# Exploring a minibinder interface on a DinB-like protein

The target is a DinB-like domain-containing protein from Chloroflexota. Its binding site spans two helical stretches and a loop, mixing hydrophobic and charged side chains.

Target sequence: MNTFLQQHGEVYHETQVMREQLMDILSDSDLAFTPGGSNPTLGEICKEMGEVEYAYIGSLKLLKMDWSYRNPEAGLAGSVAQLKAWYSKLDEQLKVTMEGLTDEDLTKMIDRGWSLPVATQLHIYREALLIYAGKIAVYVKTMGKTMPPQMQSWIG

Starting 92-residue minibinder: MISEEELKERVRRQLIEEFGLSPEEAERALEFLELMGFFDPRDPNTAIVPEGYIFLLKDENGNVLDAVLLKRDEPDFEKKLDEYYKKYSPLF

Backbone model:
Amino acid sequence: MNTFLQQHGEVYHETQVMREQLMDILSDSDLAFTPGGSNPTLGEICKEMGEVEYAYIGSLKLLKMDWSYRNPEAGLAGSVAQLKAWYSKLDEQLKVTMEGLTDEDLTKMIDRGWSLPVATQLHIYREALLIYAGKIAVYVKTMGKTMPPQMQSWIG
Amino acid sequence: MISEEELKERVRRQLIEEFGLSPEEAERALEFLELMGFFDPRDPNTAIVPEGYIFLLKDENGNVLDAVLLKRDEPDFEKKLDEYYKKYSPLF
């Protein structure tokens, strides 16, 4: 187990749990919800979250960040079952990637338009999950749904 | 029908020759592609790396017949990308 996982693995897992618990309370019809204006649907946000995770996994393996990936699966943004299946794959792929990093790997530099260590990139992905949790909390409250437990505890 | 090993070697060569990757960069890309299931016959027939897109030509049973690369700096990239998605990923 590398030093990043030794020091931060628990909080990283607790951060990831929010998306898992969210999927457990949603229906397909909930994914069509938007609070209005130019805001995306909840399903569009959920699809973006998976595409972001794909991009981060790629950056850890390739040492370069690319944002152009879009999941071409039809109906994905409207299906809780499809999103859950995809997230399960992504989370396993991320887990394998993170567990395979040596302490030397944590210091390697990733080019994302500016350069930073792998360890910093891992922190930034967790920050992205928190930002999504903040956005989604507004959707969940506006829909009148009960907040998932971890999200309620950390985001409110 | 191309074996998984033969497909990986073709893609490695294409990454170096067409995308201009170093051998080390190509190996990282292959590890990423393998991790993300690119070589799995049940799943996805398109992959993206910073240098461009990789499409698989598959038969109706999911067997891989070939791999086609589209470089990100290709003239008319956006038009060609749309054409490649229609040709190699008809479900999209």
């Amino acid at each position: 187990m590398n030093t990043f996982l030794q020091q931060h693995g628990e909080v990283y897992h607790e951060t990831q749990v929010m998306r898992e618990q969210l999927m457990d309370i949603l229906s397909d019809s909930d994914l069509a919800f938007t609070p209005g204006g130019s805001n995306p649907t909840l399903g569009e946000i959920c699809k973006e979250m998976g595409e972001v995770e794909y991009a981060y996994i790629g950056s850890l393996k390739l040492l370069k960040m690319d944002w152009s990936y879009r999941n071409p699966e039809a109906g994905l943004a409207g299906s809780v079952a499809q999103l859950k299946a995809w997230y399960s794959k992504l989370d396993e792929q991320l887990k394998v990637t993170m567990e395979g990093l040596t302490d030397e790997d944590l210091t390697k530099m990733i080019d994302r338009g500016w350069s930073l260590p792998v360890a910093t990139q891992l922190h930034i992905y967790r920050e992205a999950l928190l930002i999504y949790a903040g956005k989604i909390a507004v959707y969940v409250k506006t829909m009148g749904k009960t907040m998932p437990p971890q999200m309620q505890s950390w985001i409110g | 029908m191309i074996s998984e090993e033969e497909l990986k070697e073709r893609v490695r060569r294409q990454l170096i020759e067409e995308f201009g990757l170093s051998p080390e960069e190509a190996e990282r890309a292959l590890e990423f592609l393998e991790l993300m299931g690119f070589f799995d016959p049940r799943d996805p027939n398109t992959a993206i790396v910073p240098e461009g897109y990789i499409f698989l030509l598959k038969d109706e049973n999911g067997n891989v017949l070939d791999a086609v690369l589209l470089k990100r700096d290709e003239p008319d990239f956006e038009k060609k990308l749309d054409e490649y998605y229609k040709k190699y990923s008809p479900l999209f």

All structures and binding effects here are computed, not measured in a laboratory.

Each mutant is built from and compared with the parent, the best design so far. Mutations always refer to the binder.

## p.Tyr53Gln

Tyr53, on strand 2, only grazes target Ser68. What does a slimmer polar side chain do here?

Result: The mutant scores far above the start and becomes the parent. Gln53 hydrogen-bonds to target Ser68, probably fitting better than the ring. Binder Ile48 and Pro44 gain contacts with target Tyr54 and Pro72 respectively, while Glu25 and Pro50 leave target Lys64.

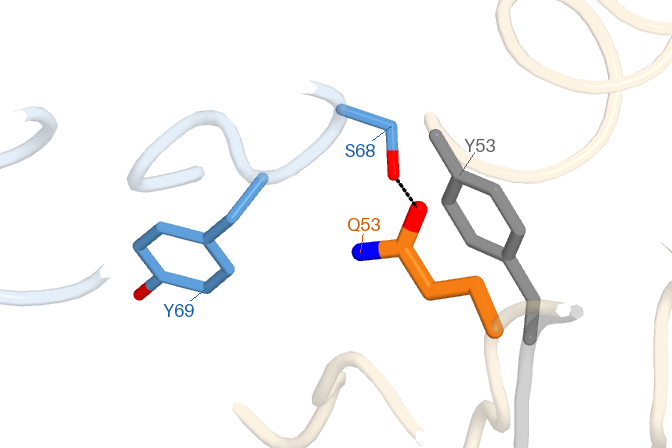
p.Tyr53Gln beside target Ser68 and Tyr69, with the old side chain gray, the new orange and target residues blue. Here and below, any dashes link polar atoms that lie close in one sampled model; the description keeps to bonds found in a majority of the models.

## p.Glu51Gln, p.Arg72Asp, p.Asp82Gln, p.Tyr85Arg

Loop residues Glu51 and Arg72 form salt bridges with target Lys64 and Asp66. On helix 3, Asp82 pairs with target Arg70, while Tyr85 hydrogen-bonds to that arginine's backbone and rests against it and target Pro72. How does rearranging the charges play out?

Result: This mutant ranks far lower. The salt bridges vanish, and Arg85 bonds to the backbone of target Ser68 instead. Lost charge pairing may contribute, but no mutation is isolated.

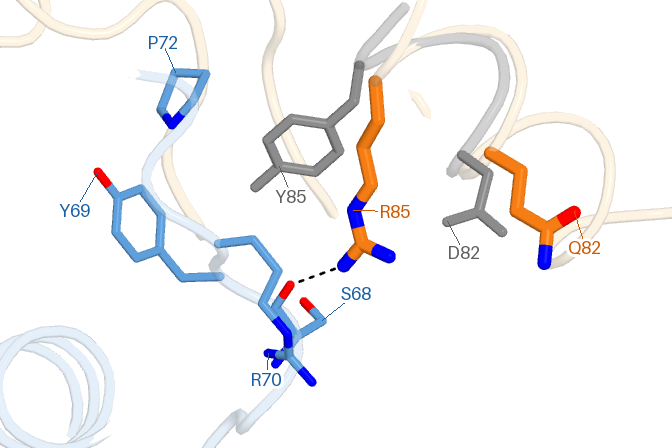
p.Tyr85Arg and p.Asp82Gln near target Ser68, Tyr69, Arg70 and Pro72.

## p.Met36Arg, p.Phe77Leu, p.Leu81Tyr, p.Asp82Ser

Met36, on helix 2, lies against target Tyr54, Ile57 and Gln93. On helix 3, Phe77 and Leu81 skim the target loop, and Asp82 pairs with target Arg70. What follows from replacing them?

Result: The mutant heavily underperforms in silico, with no reliable binding pose. Arginine in a largely hydrophobic patch is one possible cause.

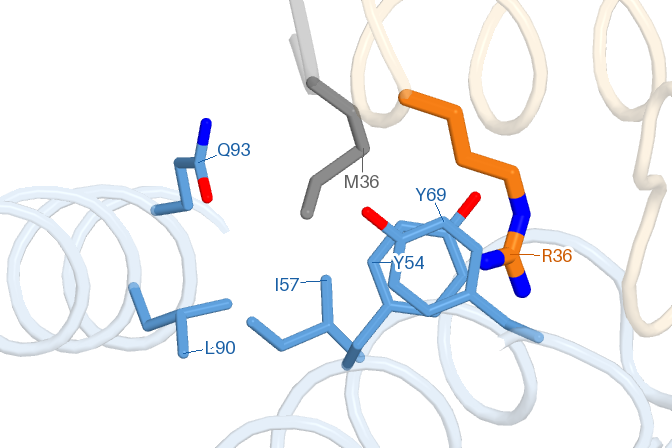
p.Met36Arg overlaid on the parent's pose, near target Tyr54, Ile57 and Gln93.

## p.Phe32Val, p.Asp43Tyr, p.Thr46Ser, p.Tyr85Lys

Phe32, on helix 2, nestles among target Tyr54, Ile57, Gly58, Lys61 and Leu62. Loop residue Asp43 pairs with target Lys89, Thr46 on strand 1 meets target Tyr69 and Pro72, and Tyr85 holds target Arg70. How does this combination fare?

Result: It is expected to be a much weaker binder, and its placement is uncertain. Valine probably underfills the phenylalanine's space, though any of these mutations could contribute.

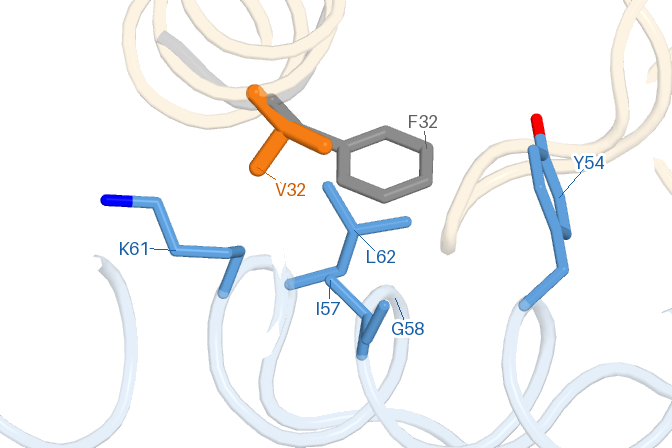
p.Phe32Val overlaid on the parent's pose, among target Tyr54, Ile57, Gly58, Lys61 and Leu62.

## p.Val49Ala

Val49, on strand 1, only brushes target Leu62. What happens when it shrinks?

Result: The mutant scores far below the parent, without a dependable pose. So light a contact does not explain this; valine may support the binder's own strand.

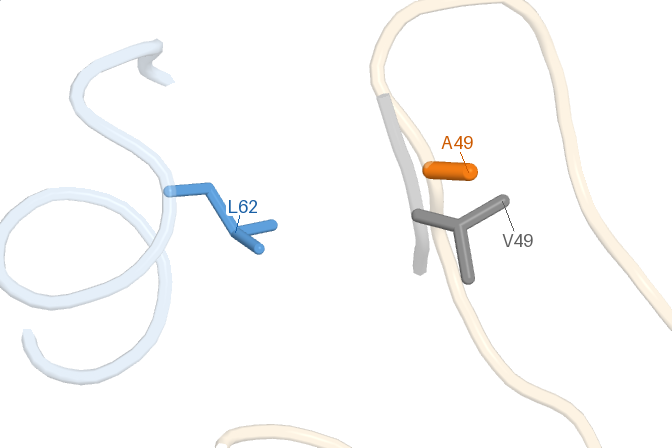
p.Val49Ala overlaid on the parent's pose, near target Leu62.

## p.Gln53Phe

Gln53 hydrogen-bonds to target Ser68. How does a nonpolar ring compare?

Result: The mutation is computed to be strongly unfavorable, and no convincing complex emerges. Both phenylalanine and tyrosine trail glutamine, suggesting that this spot suits a flexible polar group.

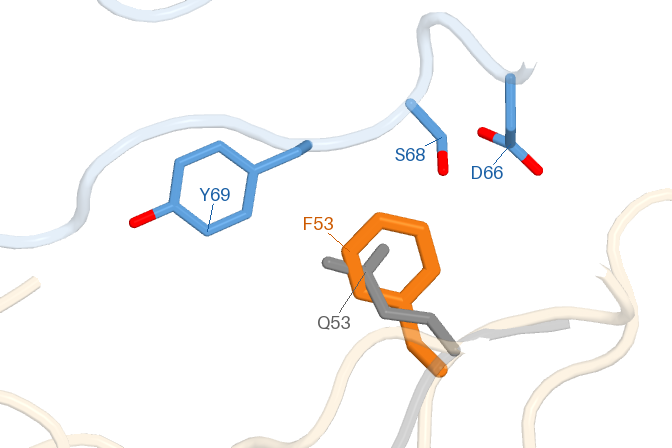
p.Gln53Phe overlaid on the parent's pose, near target Asp66, Ser68 and Tyr69.

## p.Ile48Glu

Ile48, on strand 1, contacts target Tyr54, Leu62, Asp66 and Tyr69, and its backbone hydrogen-bonds to that Tyr54. What does a negative charge bring?

Result: The mutant ranks much lower. Glu48 keeps the backbone bond and gains a hydrogen bond to target Ser68, but loses packing against target Tyr54 and Leu62 and probably repels target Asp66. Binder Gln53 and Asp82 also lose their polar links.

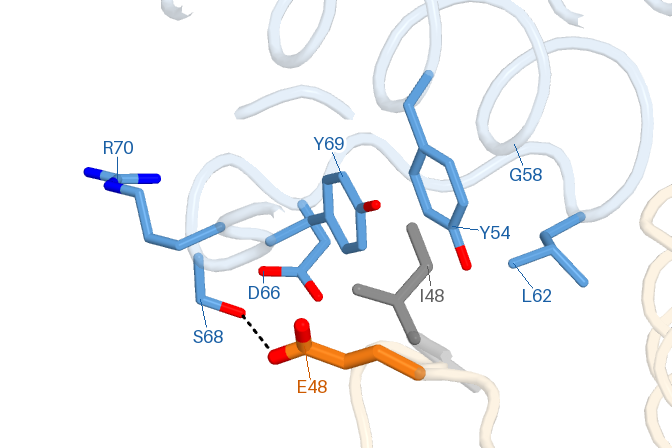
p.Ile48Glu among target Tyr54, Leu62, Asp66, Ser68 and Tyr69.

## p.Leu35Met, p.Pro44Leu, p.Arg72Lys, p.Tyr85Gln

Leu35, on helix 2, rests on target Gln93 and Val96, with a backbone hydrogen bond to the former. Loop residue Pro44 touches target Pro72, Arg72 pairs with target Asp66, and Tyr85 holds target Arg70. Where does this mutant rank?

Result: It falls far below the parent and cannot be placed reliably. Losing the Tyr85 ring may matter, but the effects cannot be separated.

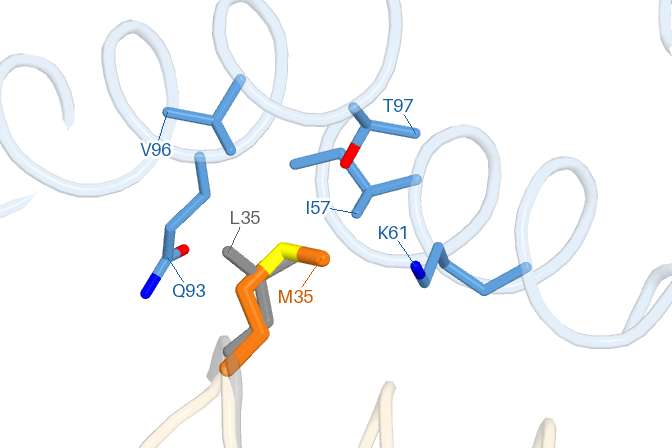
p.Leu35Met near target Ile57, Lys61, Gln93, Val96 and Thr97.

## p.Tyr85Phe

Tyr85 lies against target Arg70 and Pro72 and hydrogen-bonds to the Arg70 backbone. What changes when only its hydroxyl goes?

Result: A much weaker binder is expected. Phe85 merely grazes target Pro72, and binder Ile48 loses its backbone bond to target Tyr54. The hydroxyl seems to anchor the ring against the target loop.

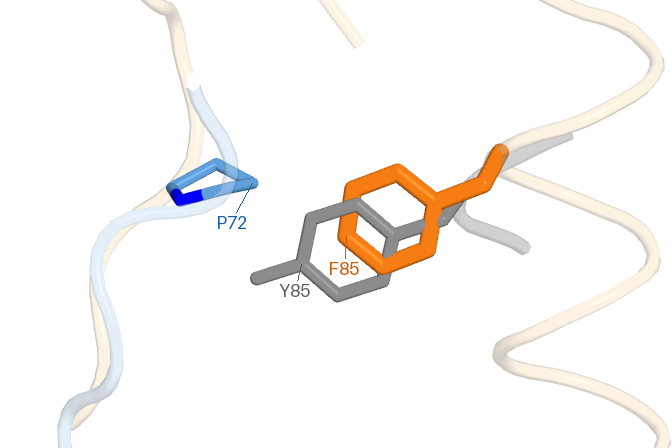
p.Tyr85Phe near target Pro72, with the parent overlaid on the mutant's pose.

## p.Phe32Val, p.Phe77His, p.Leu91Val, p.Phe92Met

Phe32 fills the patch around target Ile57 and Leu62. Phe77 skims target Ser68; in the tail, Leu91 skims target Ala74 and Phe92 has no lasting contact. What is their joint effect?

Result: The mutant underperforms badly in silico, with no trustworthy pose. p.Phe32Val is again a suspect, though never tested alone.

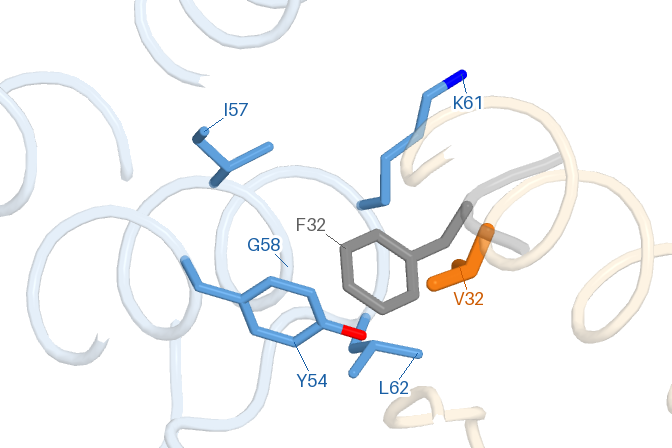
p.Phe32Val among target Tyr54, Ile57, Gly58, Lys61 and Leu62.

## p.Thr46Leu

Thr46 sits against target Tyr69 and Pro72. How does a larger, greasier side chain fare?

Result: It scores far below the parent. Leu46 keeps only the target Pro72 contact, and binder Ile48 loses packing against target Tyr54 and Leu62. The added bulk may displace strand 1.

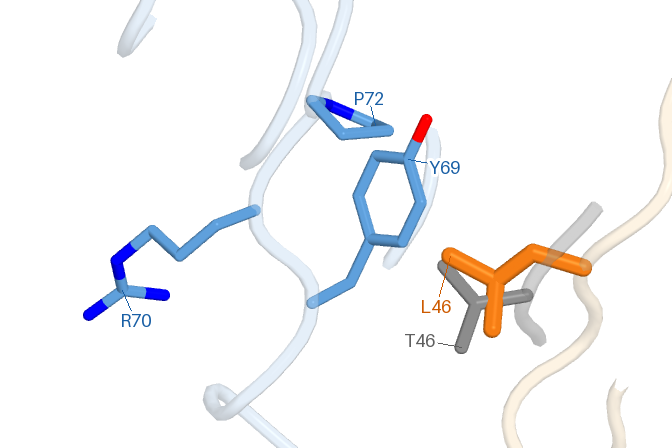
p.Thr46Leu beside target Tyr69, Arg70 and Pro72.

## p.Ala29Arg

Ala29, on helix 2, lightly touches target Leu62. What does a long, charged side chain do?

Result: The mutation is computed to be highly unfavorable. Arg29 adds no firm contact, while binder Ile48 leaves target Leu62, and Glu51 and Gln53 lose their polar links. Arginine may crowd its neighbours.

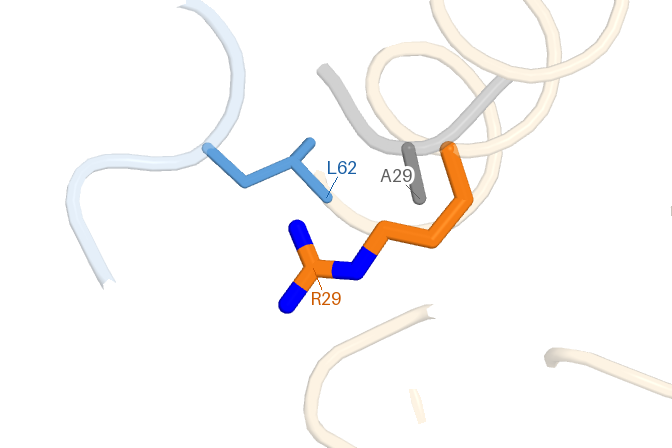
p.Ala29Arg beside target Leu62.

## p.Pro44Ala, p.Glu51Ala, p.Pro90Lys, p.Leu91Arg

Pro44 touches target Pro72, and Glu51 pairs with target Lys64. In the tail, Pro90 has no lasting contact and Leu91 skims target Ala74. What comes of these loop mutations?

Result: The mutant outperforms the parent in silico and replaces it. None of the new residues contacts the target steadily, so contacts do not explain the gain, and no single mutation earns the credit.

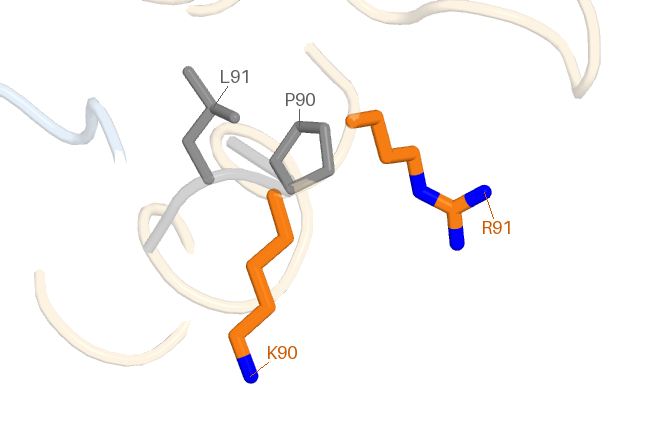
p.Leu91Arg and p.Pro90Lys, with the earlier binder overlaid on the mutant's pose and no target residue close enough to draw.

## p.Ala29Val, p.Glu31Tyr, p.Leu35Met, p.Gly52Arg

On helix 2, Ala29 brushes target Leu62, Glu31 pairs with target Lys61, and Leu35 meets target Lys61, Gln93 and Val96. Gly52, on strand 2, grazes target Asp66. How do these substitutions compare?

Result: The mutant ranks far below its parent, and its pose is unresolved. Crowding or the loss of Glu31's charge could be responsible.

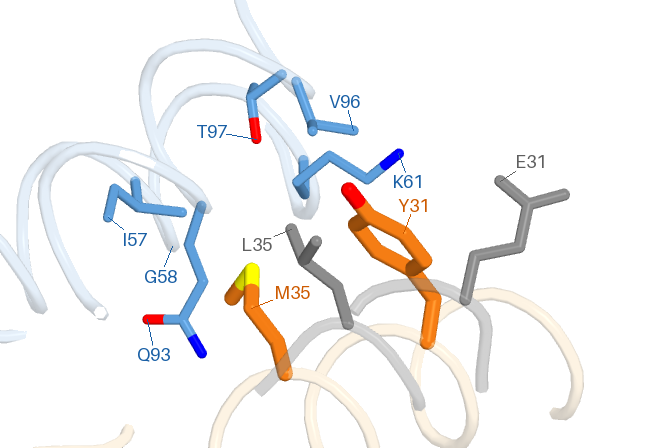
p.Leu35Met and p.Glu31Tyr overlaid on the parent's pose, near target Lys61, Gln93 and Val96.

## p.Tyr85Leu

Tyr85 still bonds to the backbone of target Arg70 and lies against that residue and target Pro72. What does an aliphatic side chain offer?

Result: This mutant is expected to bind much more weakly. Leu85 touches target Arg70, but the hydrogen bond and Pro72 contact disappear, as does binder Asp82's salt bridge. Hydrophobicity alone seems insufficient.

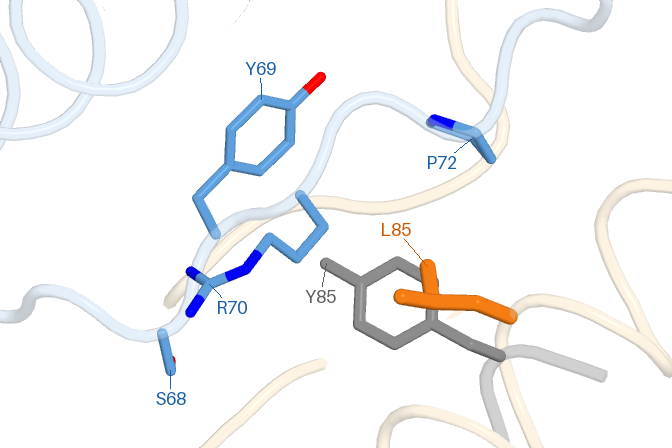
p.Tyr85Leu near target Ser68, Tyr69, Arg70 and Pro72.

## What the predictions favor

The best design carries p.Tyr53Gln, p.Pro44Ala, p.Glu51Ala, p.Pro90Lys and p.Leu91Arg. It ranks far above the start, with a confidently predicted interface.

Final sequence: MISEEELKERVRRQLIEEFGLSPEEAERALEFLELMGFFDPRDANTAIVPAGQIFLLKDENGNVLDAVLLKRDEPDFEKKLDEYYKKYSKRF

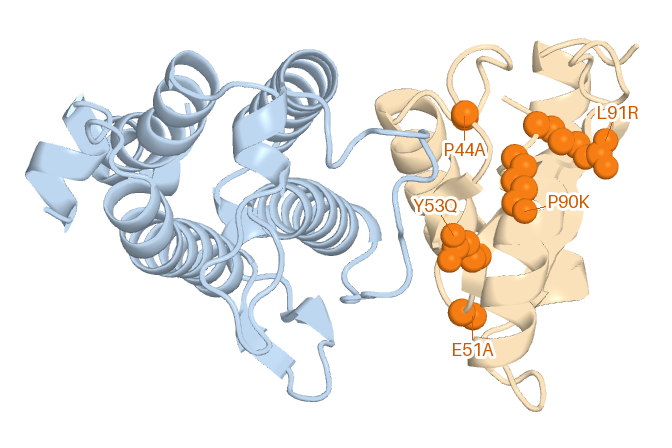
The final complex, with the target pale blue, the binder pale orange and side chains differing from the start as orange spheres.

The predictions favor hydrophobic binder residues at Phe32, Leu35, Met36 and Ile48, covering target Tyr54, Ile57, Leu62 and Val96. Of these, only Ile48 is tested alone. Along the target loop, they favor binder Gln53 bonding to target Ser68, a compact Thr46 against target Tyr69, and Tyr85 offering both ring and hydroxyl to target Arg70.

Binder Glu31, Asp43, Arg72 and Asp82 retain salt bridges to target Lys61, Lys89, Asp66 and Arg70 respectively, although their individual worth is untested. The bridge to target Lys64 appears dispensable.

On the binder, the predictions argue against an acid at position 48, aromatic rings at 53, extra bulk at 29 or 46, shrinking Val49, and replacing Tyr85.